A nanobody against a PqqD family protein

The surface the binder covers is built from strands, helices and loops, and mixes aromatic, aliphatic and charged side chains. It belongs to a PqqD family protein from Rhodothermales, shown here as what may be a single domain.

Target sequence: MPTTLPPDTPLRRSDRAMHADVNGTAVMLDVEGGQYYGLNEVGTHIWGLLDAPATPAEIAADLPRHFAVEPAEAEAATWAFLADLLDRGMIEPA

Starting nanobody: QVQLVESGGGLVQAGGSLRLSCAASGRTGSIGEVGWFRQAPGKERESVAAISWVGGKTHYADSVKGRFTISRDNSKNTVYLQMNSLKPEDTAVYYCAAILLISPITDDPYDYWGQGTQVTVSS

Co-folded model of the target and the binder:
């Protein structure tokens, strides 16, 4: 079975990632890779929640408070985004 | 890795309707937004409509407002474009494209594109 990101594992922003707010969206720089990334509105919001360590479950539960989204959709987006950030080294277990 | 496949194109009389589908596969939870674009022969590709994957917020080009409706069914990972009151100037290849929640900053913000489906509206 493929492993999933555990829902209760606290995650934090990696020191590898720098970010700035550009016109309401986050722009990230992977310091080691030199690649700039843009986040969309939902991604920017999730990144903001990681200003302090947060778990995937906490993040997914927050999304319906700010977006017109069903809980299952919020979970899918959260896990996909966090997995992508983890794969890129932009976040890490806290 | 997201793959997009369009379907539903065809030949239709002016005033008629078509429904295009854009089926997404792969890491679809990574999708931030899906848009429909079109390109007529000899013309630049233009935006038609877009929908946020999460939240369902929509945009439309002025030329299609009131006639086209974009929607999504996330249980099927599919975005639809309902095209009503079709006109000959709607004739084009229609493409769906996706922006991820996080993507490299480039000149083209859309990360993944479908192959296109032909829509032909005869008078």
């Amino acid at each position: 079975m493929p492993t999933t990101l555990p829902p209760d594992t606290p995650l934090r922003r990696s020191d590898r990632a720098m970010h700035a707010d550009v016109n309401g969206t986050a722009v990230m720089l992977d310091v080691e890779g030199g690649q700039y990334y843009g986040l969309n509105e939902v991604g920017t919001h999730i990144w903001g929640l990681l200003d302090a360590p947060a778990t995937p479950a906490e993040i997914a539960a927050d999304l319906p408070r700010h977006f017109a989204v069903e809980p299952a959709e919020a979970e899918a987006a959260t896990w996909a985004f966090l997995a992508d950030l983890l794969d890129r080294g932009m976040i890490e277990p806290a | 890795q997201v793959q997009l496949v369009e379907s539903g194109g065809g030949l239709v009389q002016a005033g008629g309707s078509l429904r295009l589908s854009c089926a997404a596969s792969g890491r679809t939870g990574s999708i931030g937004e899906v848009g429909w674009f079109r390109q007529a022969p000899g013309k630049e590709r233009e935006s038609v409509a877009a929908i946020s994957w999460v939240g369902g917020k929509t945009h439309y080009a002025d030329s299609v407002k009131g006639r086209f409706t974009i929607s999504r069914d996330n249980s099927k990972n599919t975005v639809y474009l309902q095209m009503n009151s079709l006109k000959p100037e709607d004739t084009a290849v229609y493409y769906c494209a996706a922006i991820l929640l996080i993507s490299p900053i480039t000149d083209d913000p859309y990360d993944y594109w479908g192959q296109g489906t032909q829509v032909t509206v005869s008078s």

All structures and effects on binding described here come from computation, not experiment. Residues are numbered sequentially along each chain, not by an antibody scheme. Mutations are always in the binder, and each mutant is compared with the parent, the best design so far. The first parent is the starting nanobody, which cannot be placed reliably on the target.

Q: Do G32L in CDR1 and S103K in CDR3 confer improved recognition of the target?

A: No, predicted recognition worsens. The mutant adds bulk in one loop and a positive charge in another, but neither it nor the parent has a trustworthy placement, so contacts cannot explain the decline.

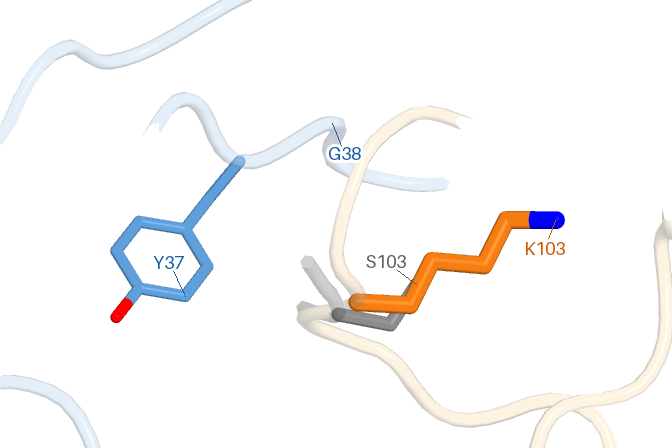
S103K near target Y37 and G38, with the old side chain in gray, the new one in orange and target residues in blue. Only one of the repeated predictions is pictured each time, with dashes for its possible hydrogen bonds; some don't hold up in repeat predictions, and the text doesn't count them.

Q: Would S103L alone likely compromise the binder's hold on the target?

A: Yes, it is predicted to weaken the hold. Leucine replaces a small polar side chain with a branched hydrophobic one, yet the binding position stays uncertain.

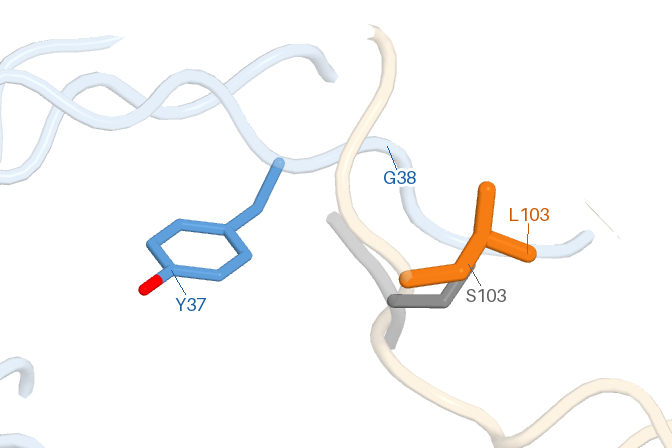
S103L beside target Y37 and G38.

Q: Were the binder to carry S103F, how would it fare relative to the parent?

A: Likely better, and this mutant becomes the parent. The binder now has a defined placement, with F103 forming a backbone-to-backbone hydrogen bond to target G38 and resting against G38 and L39. Glycine leaves this strand exposed, and a flat ring may help CDR3 settle there.

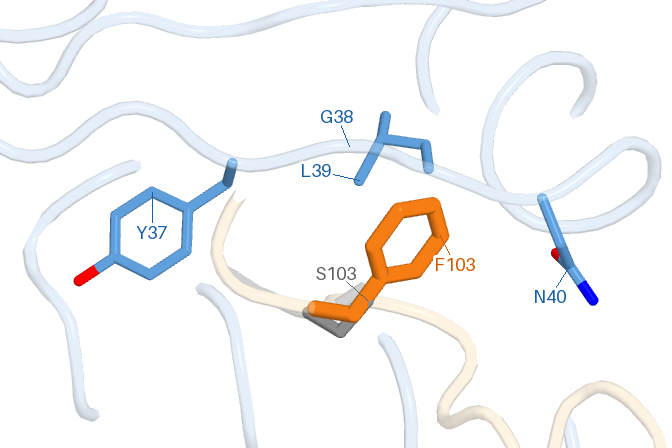
S103F with target Y37, G38, L39 and N40.

Q: Does V54K in CDR2 confer improved recognition?

A: No, recognition is predicted to worsen. In the parent, V54 nestles against target V42 and V69, whereas the mutant cannot be placed with confidence. A charged lysine probably suits this hydrophobic patch poorly.

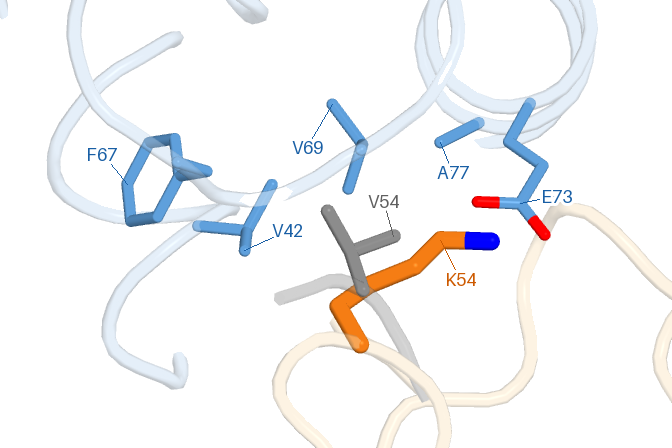
V54K among target V42, F67, V69, E73 and A77.

Q: Would V34I in CDR1, together with F103S, likely compromise the hold?

A: Yes, the modelled hold weakens. V34 has no consistent contact with the target, while F103 lies along target G38 and L39. With both changed, the placement becomes uncertain again. Reversing the earlier gain at 103 is a plausible cause, though V34I may contribute.

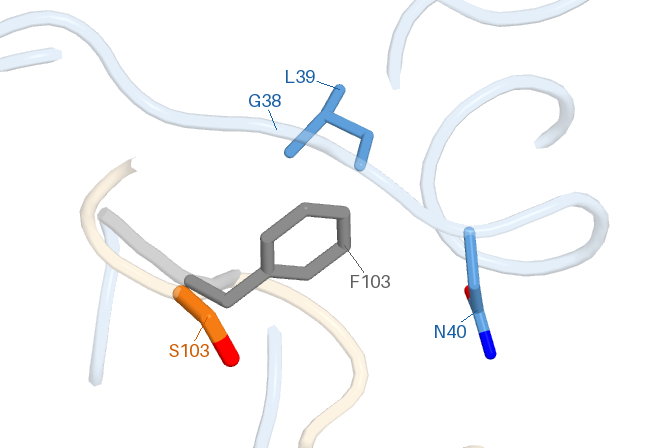
F103S beside target G38, L39 and N40.

Q: Were the binder to carry K57R in CDR2, how would it fare?

A: Likely on par with the parent, which is kept. Lysine and arginine both form a salt bridge with target E41, so either positive side chain seems to serve.

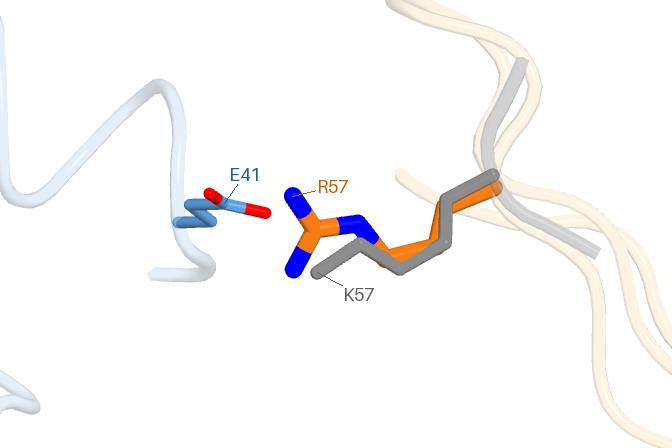
K57R with target E41.

Q: Does G29S in CDR1 confer improved recognition?

A: No; predicted recognition is essentially unaffected. G29 only grazes target A76, A77 and A80 on a helix, while serine sits against A76. Binder F103 also gains contact with target N40, and binder P104 with target Y37, but the mutant does not displace the parent.

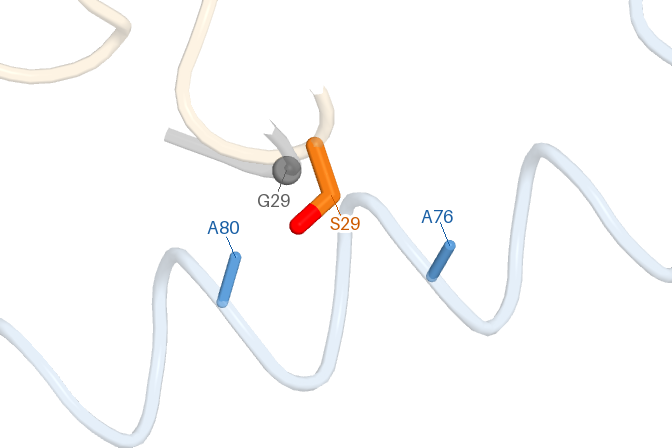
G29S near target A76 and A80.

Q: Would I105L in CDR3 likely compromise the hold?

A: Unlikely; the predicted hold stays about the same, and I105 is retained. Both isomers form a backbone hydrogen bond with target Y36 and lie against Y36, Y37 and G38. Leucine also reaches target V27, and binder F103 picks up target N40, but binder K57 loses its salt bridge to target E41. These shifts may offset one another.

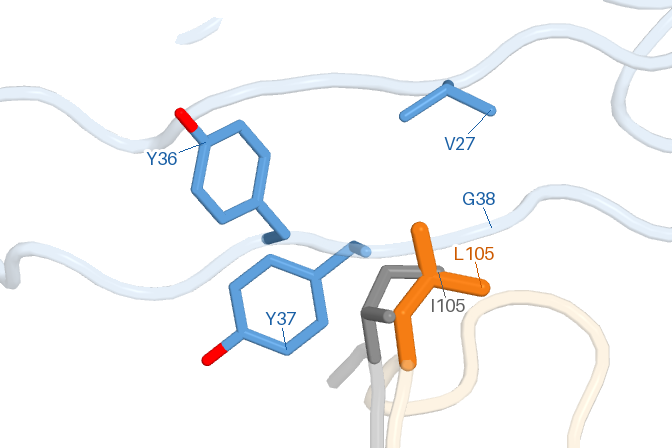
I105L with target V27, Y36, Y37 and G38.

Q: Were the binder to carry L101M in CDR3, how would it fare?

A: It is predicted to fare far better, and becomes the parent. Leucine forms a backbone hydrogen bond with target N40 and contacts F81. Methionine keeps both and also fits against target N40 and V42, while binder P104 gains contact with target Y37. The longer, unbranched side chain probably fills the space between the helices more snugly.

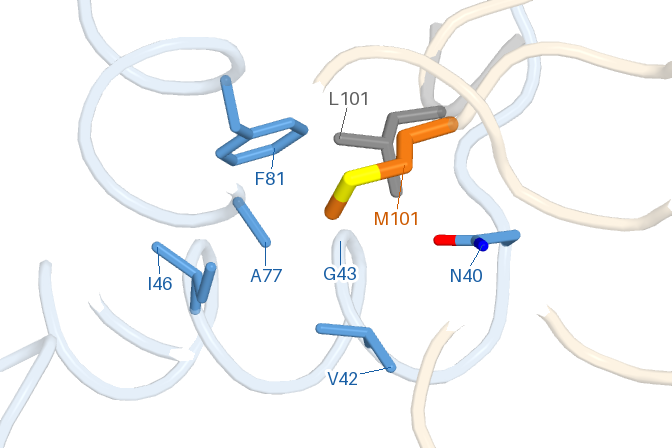
L101M among target N40, V42, G43, I46, A77 and F81.

Q: Do G55E in CDR2 and F103Y confer improved recognition?

A: No; predicted recognition barely changes, and the parent stays. G55 forms a backbone hydrogen bond with target A68. Glutamate instead touches target V42 and F67, but brings its negative charge close to target E41. Y103 keeps the bond to target G38 and the contacts with G38 and L39, though not N40. Elsewhere, binder N74 meets target E73, and binder I102 loses target D84 and L85. The two mutations' effects cannot be separated.

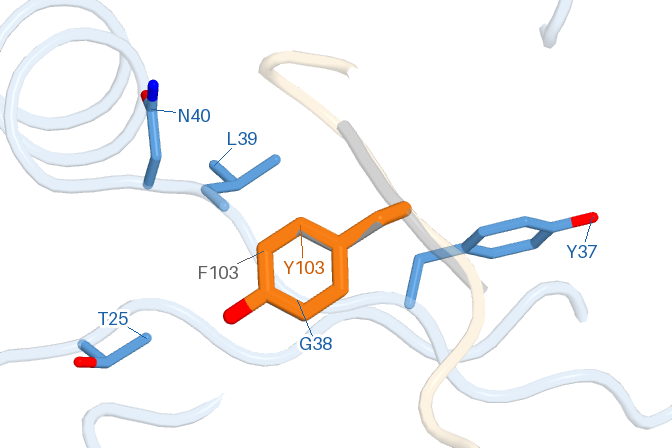
F103Y with target T25, Y37, G38, L39 and N40.

Q: Would G55S likely compromise the hold?

A: Unlikely; the modelled hold is much the same, so G55 remains. Serine trades the backbone bond to target A68 for contact with F67, and binder N74 comes against target E73. That bond appears replaceable.

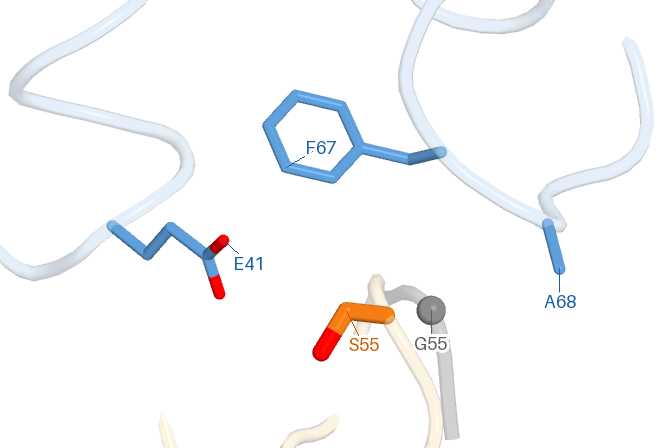
G55S near target E41, F67 and A68.

Q: Were the binder to carry G32Y and, in CDR3, I102H, how would it fare?

A: Far worse than the parent, by prediction. G32 only brushes target N40, but I102 is surrounded by target Y37, L39, F81, D84, L85 and R88. The mutant has no reliable placement. Polar histidine may suit that largely hydrophobic pocket badly, tyrosine may crowd the interface, or both.

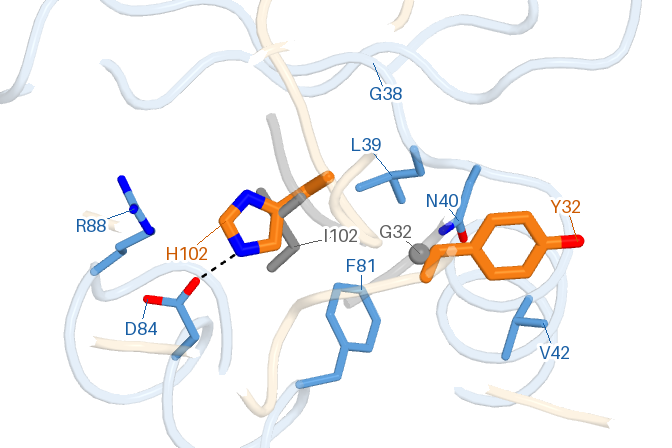
I102H and G32Y with target G38, L39, N40, V42, F81, D84 and R88.

Q: Does F103T confer improved recognition?

A: No; predicted recognition is about level, and F103 stays. Threonine keeps the backbone bond to target G38 but gives up the ring's contacts with G38, L39 and N40. Binder M101 gains target A77, while binder I102 loses target L85. The ring is apparently dispensable in this parent, perhaps because M101 now helps secure the loop.

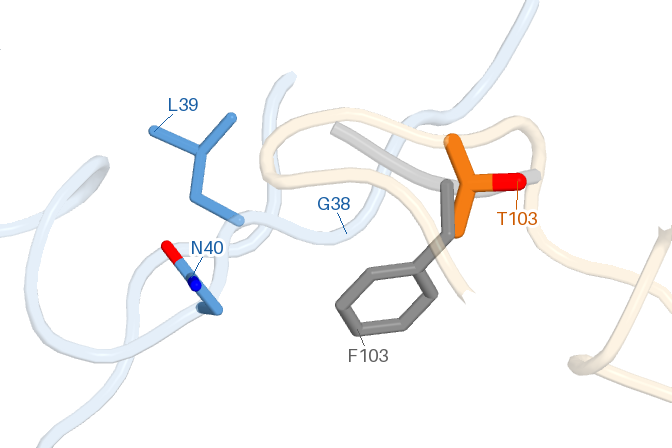
F103T beside target G38, L39 and N40.

Q: Would G32L on its own likely compromise the hold?

A: Yes, the predicted hold is far weaker. Glycine sits just within reach of target N40, and with leucine the binder no longer finds a dependable position. Every mutant with a bulky residue here has fared worse, suggesting little room or a loop shape that needs glycine.

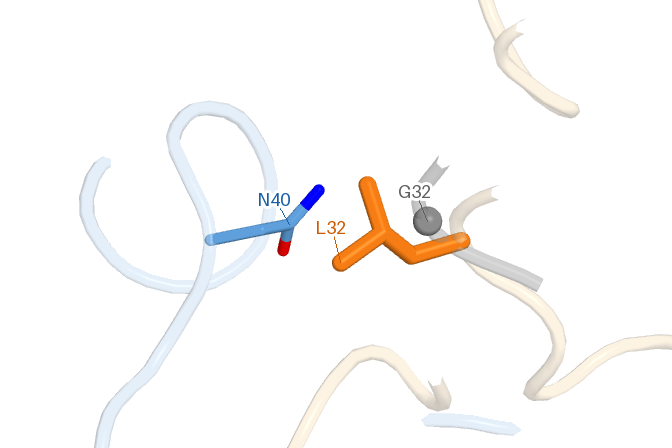
G32L near target N40.

Q: Were the binder to carry G55R and F103E, how would it fare?

A: Likely far worse than the parent. R55 gives up the backbone bond to target A68, but contacts E41 and F67 and forms a salt bridge with E41. E103 keeps the backbone bond to target G38 and loses the ring's contacts. Binder N74 gains target E73, and binder I102 loses target L85. Since threonine loses the same contacts at little predicted cost, a charge beside the strand may be the problem, but G55R cannot be excluded.

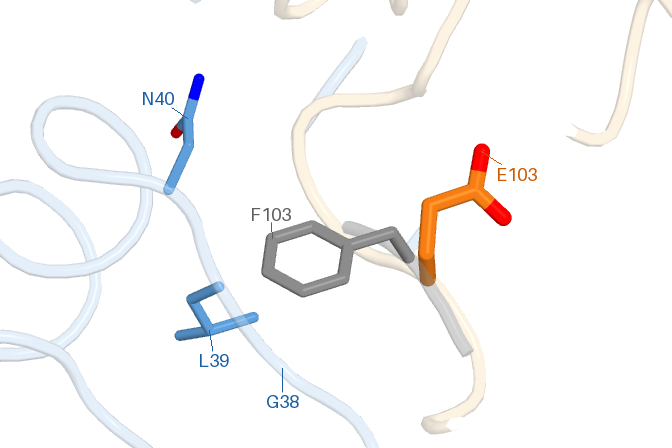
F103E beside target G38, L39 and N40.

Q: Does S30F in CDR1 confer improved recognition?

A: No; computed recognition is roughly unchanged, and S30 is kept. Serine merely skims target A80, while phenylalanine lies against A80 and D84. Binder M101, however, loses contact with target V42, which may cancel any benefit.

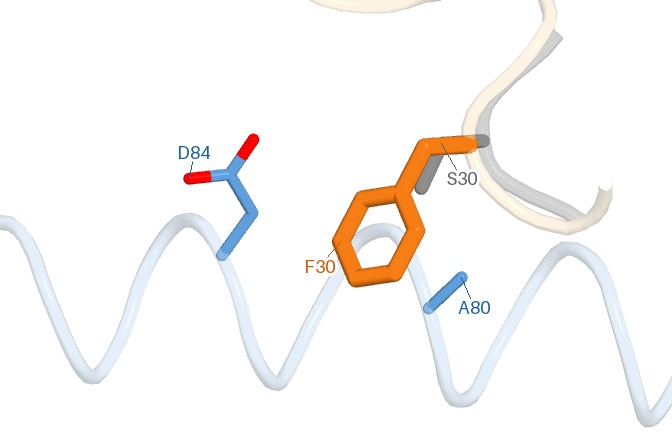
S30F near target A80 and D84.

Q: Would V54I, together with L100G in CDR3, likely compromise the hold?

A: Unlikely; the hold is predicted to tighten, and this mutant becomes the parent. Isoleucine keeps valine's contacts with target V42 and V69 and extends to F67, consistent with a patch that prefers hydrophobic residues. Position 100 has no stable target contact before or after, though glycine could let CDR3 adjust. Neither mutation is tested alone, so the gain belongs to the pair.

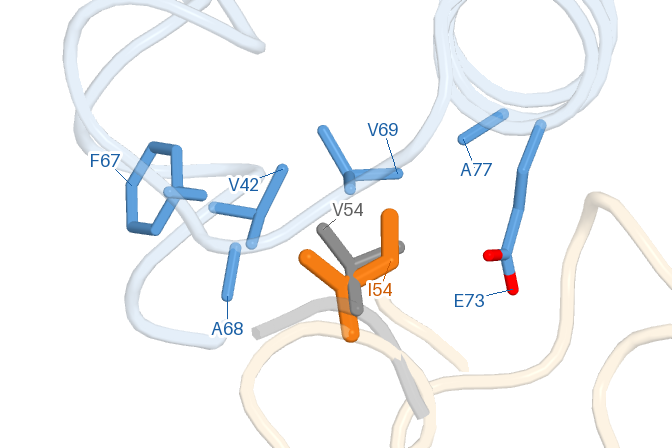
V54I among target V42, F67, A68, V69, E73 and A77.

Q: Were the binder to carry F103M, how would it fare?

A: Likely worse than the parent, which keeps F103. Methionine retains the backbone bond to target G38 and touches G38 and N40, but not L39. That loss is not a full explanation, because threonine also lacks the L39 contact and holds level in an earlier parent.

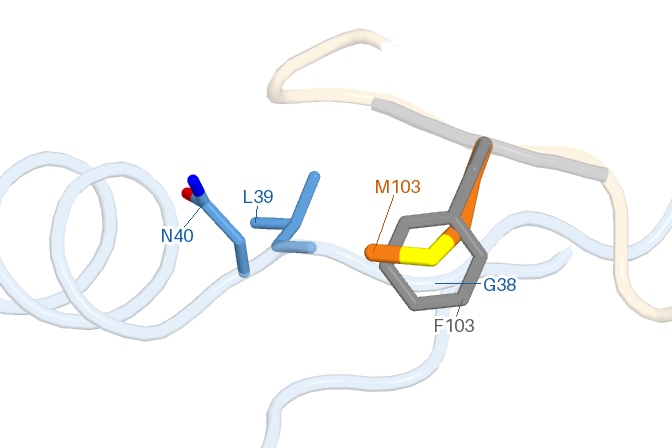
F103M beside target G38, L39 and N40.

The best design overall carries V54I, L100G, L101M and S103F. It is predicted to bind far better than the starting nanobody, with a confidently modelled interface.

Final sequence: QVQLVESGGGLVQAGGSLRLSCAASGRTGSIGEVGWFRQAPGKERESVAAISWIGGKTHYADSVKGRFTISRDNSKNTVYLQMNSLKPEDTAVYYCAAIGMIFPITDDPYDYWGQGTQVTVSS

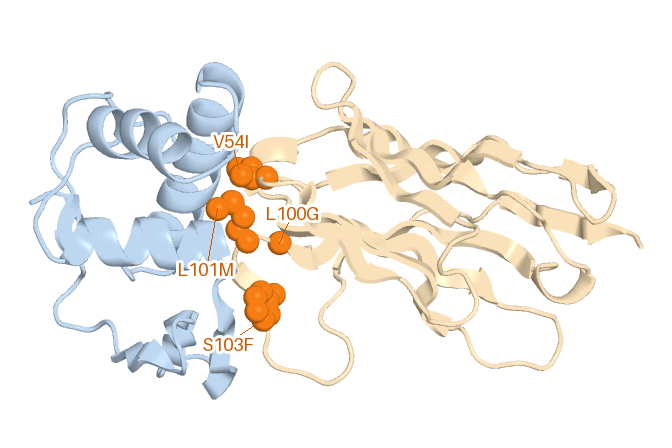
The whole final complex, with the target in pale blue, the binder in pale orange and side chains that differ from the start as orange spheres.

The predictions favor a CDR3 that runs along the target's strand, with binder residues 101, 103 and 105 forming backbone hydrogen bonds to target N40, G38 and Y36. They favor methionine over leucine at 101, against target V42 and F81, and retain isoleucine at 102, in the pocket lined by target Y37, L39, F81 and L85. Phenylalanine is the best-supported choice at 103, although threonine is tolerated, as is tyrosine alongside G55E. Binder P104 rests on target Y37, and either isoleucine or leucine serves at 105.

Outside CDR3, the predictions favor a branched hydrophobic residue at 54, facing target V42, F67 and V69, with isoleucine there paired with G100. Lysine or arginine at 57 complements target E41, and framework residues R72 and N74 meet target E73 through a salt bridge and a hydrogen bond, though neither is mutated here. The predictions argue against bulk at 32, lysine at 54, and leucine or methionine at 103, and less certainly against histidine at 102 or a charge at 103. Extra contact at 29 or 30 brings no predicted gain.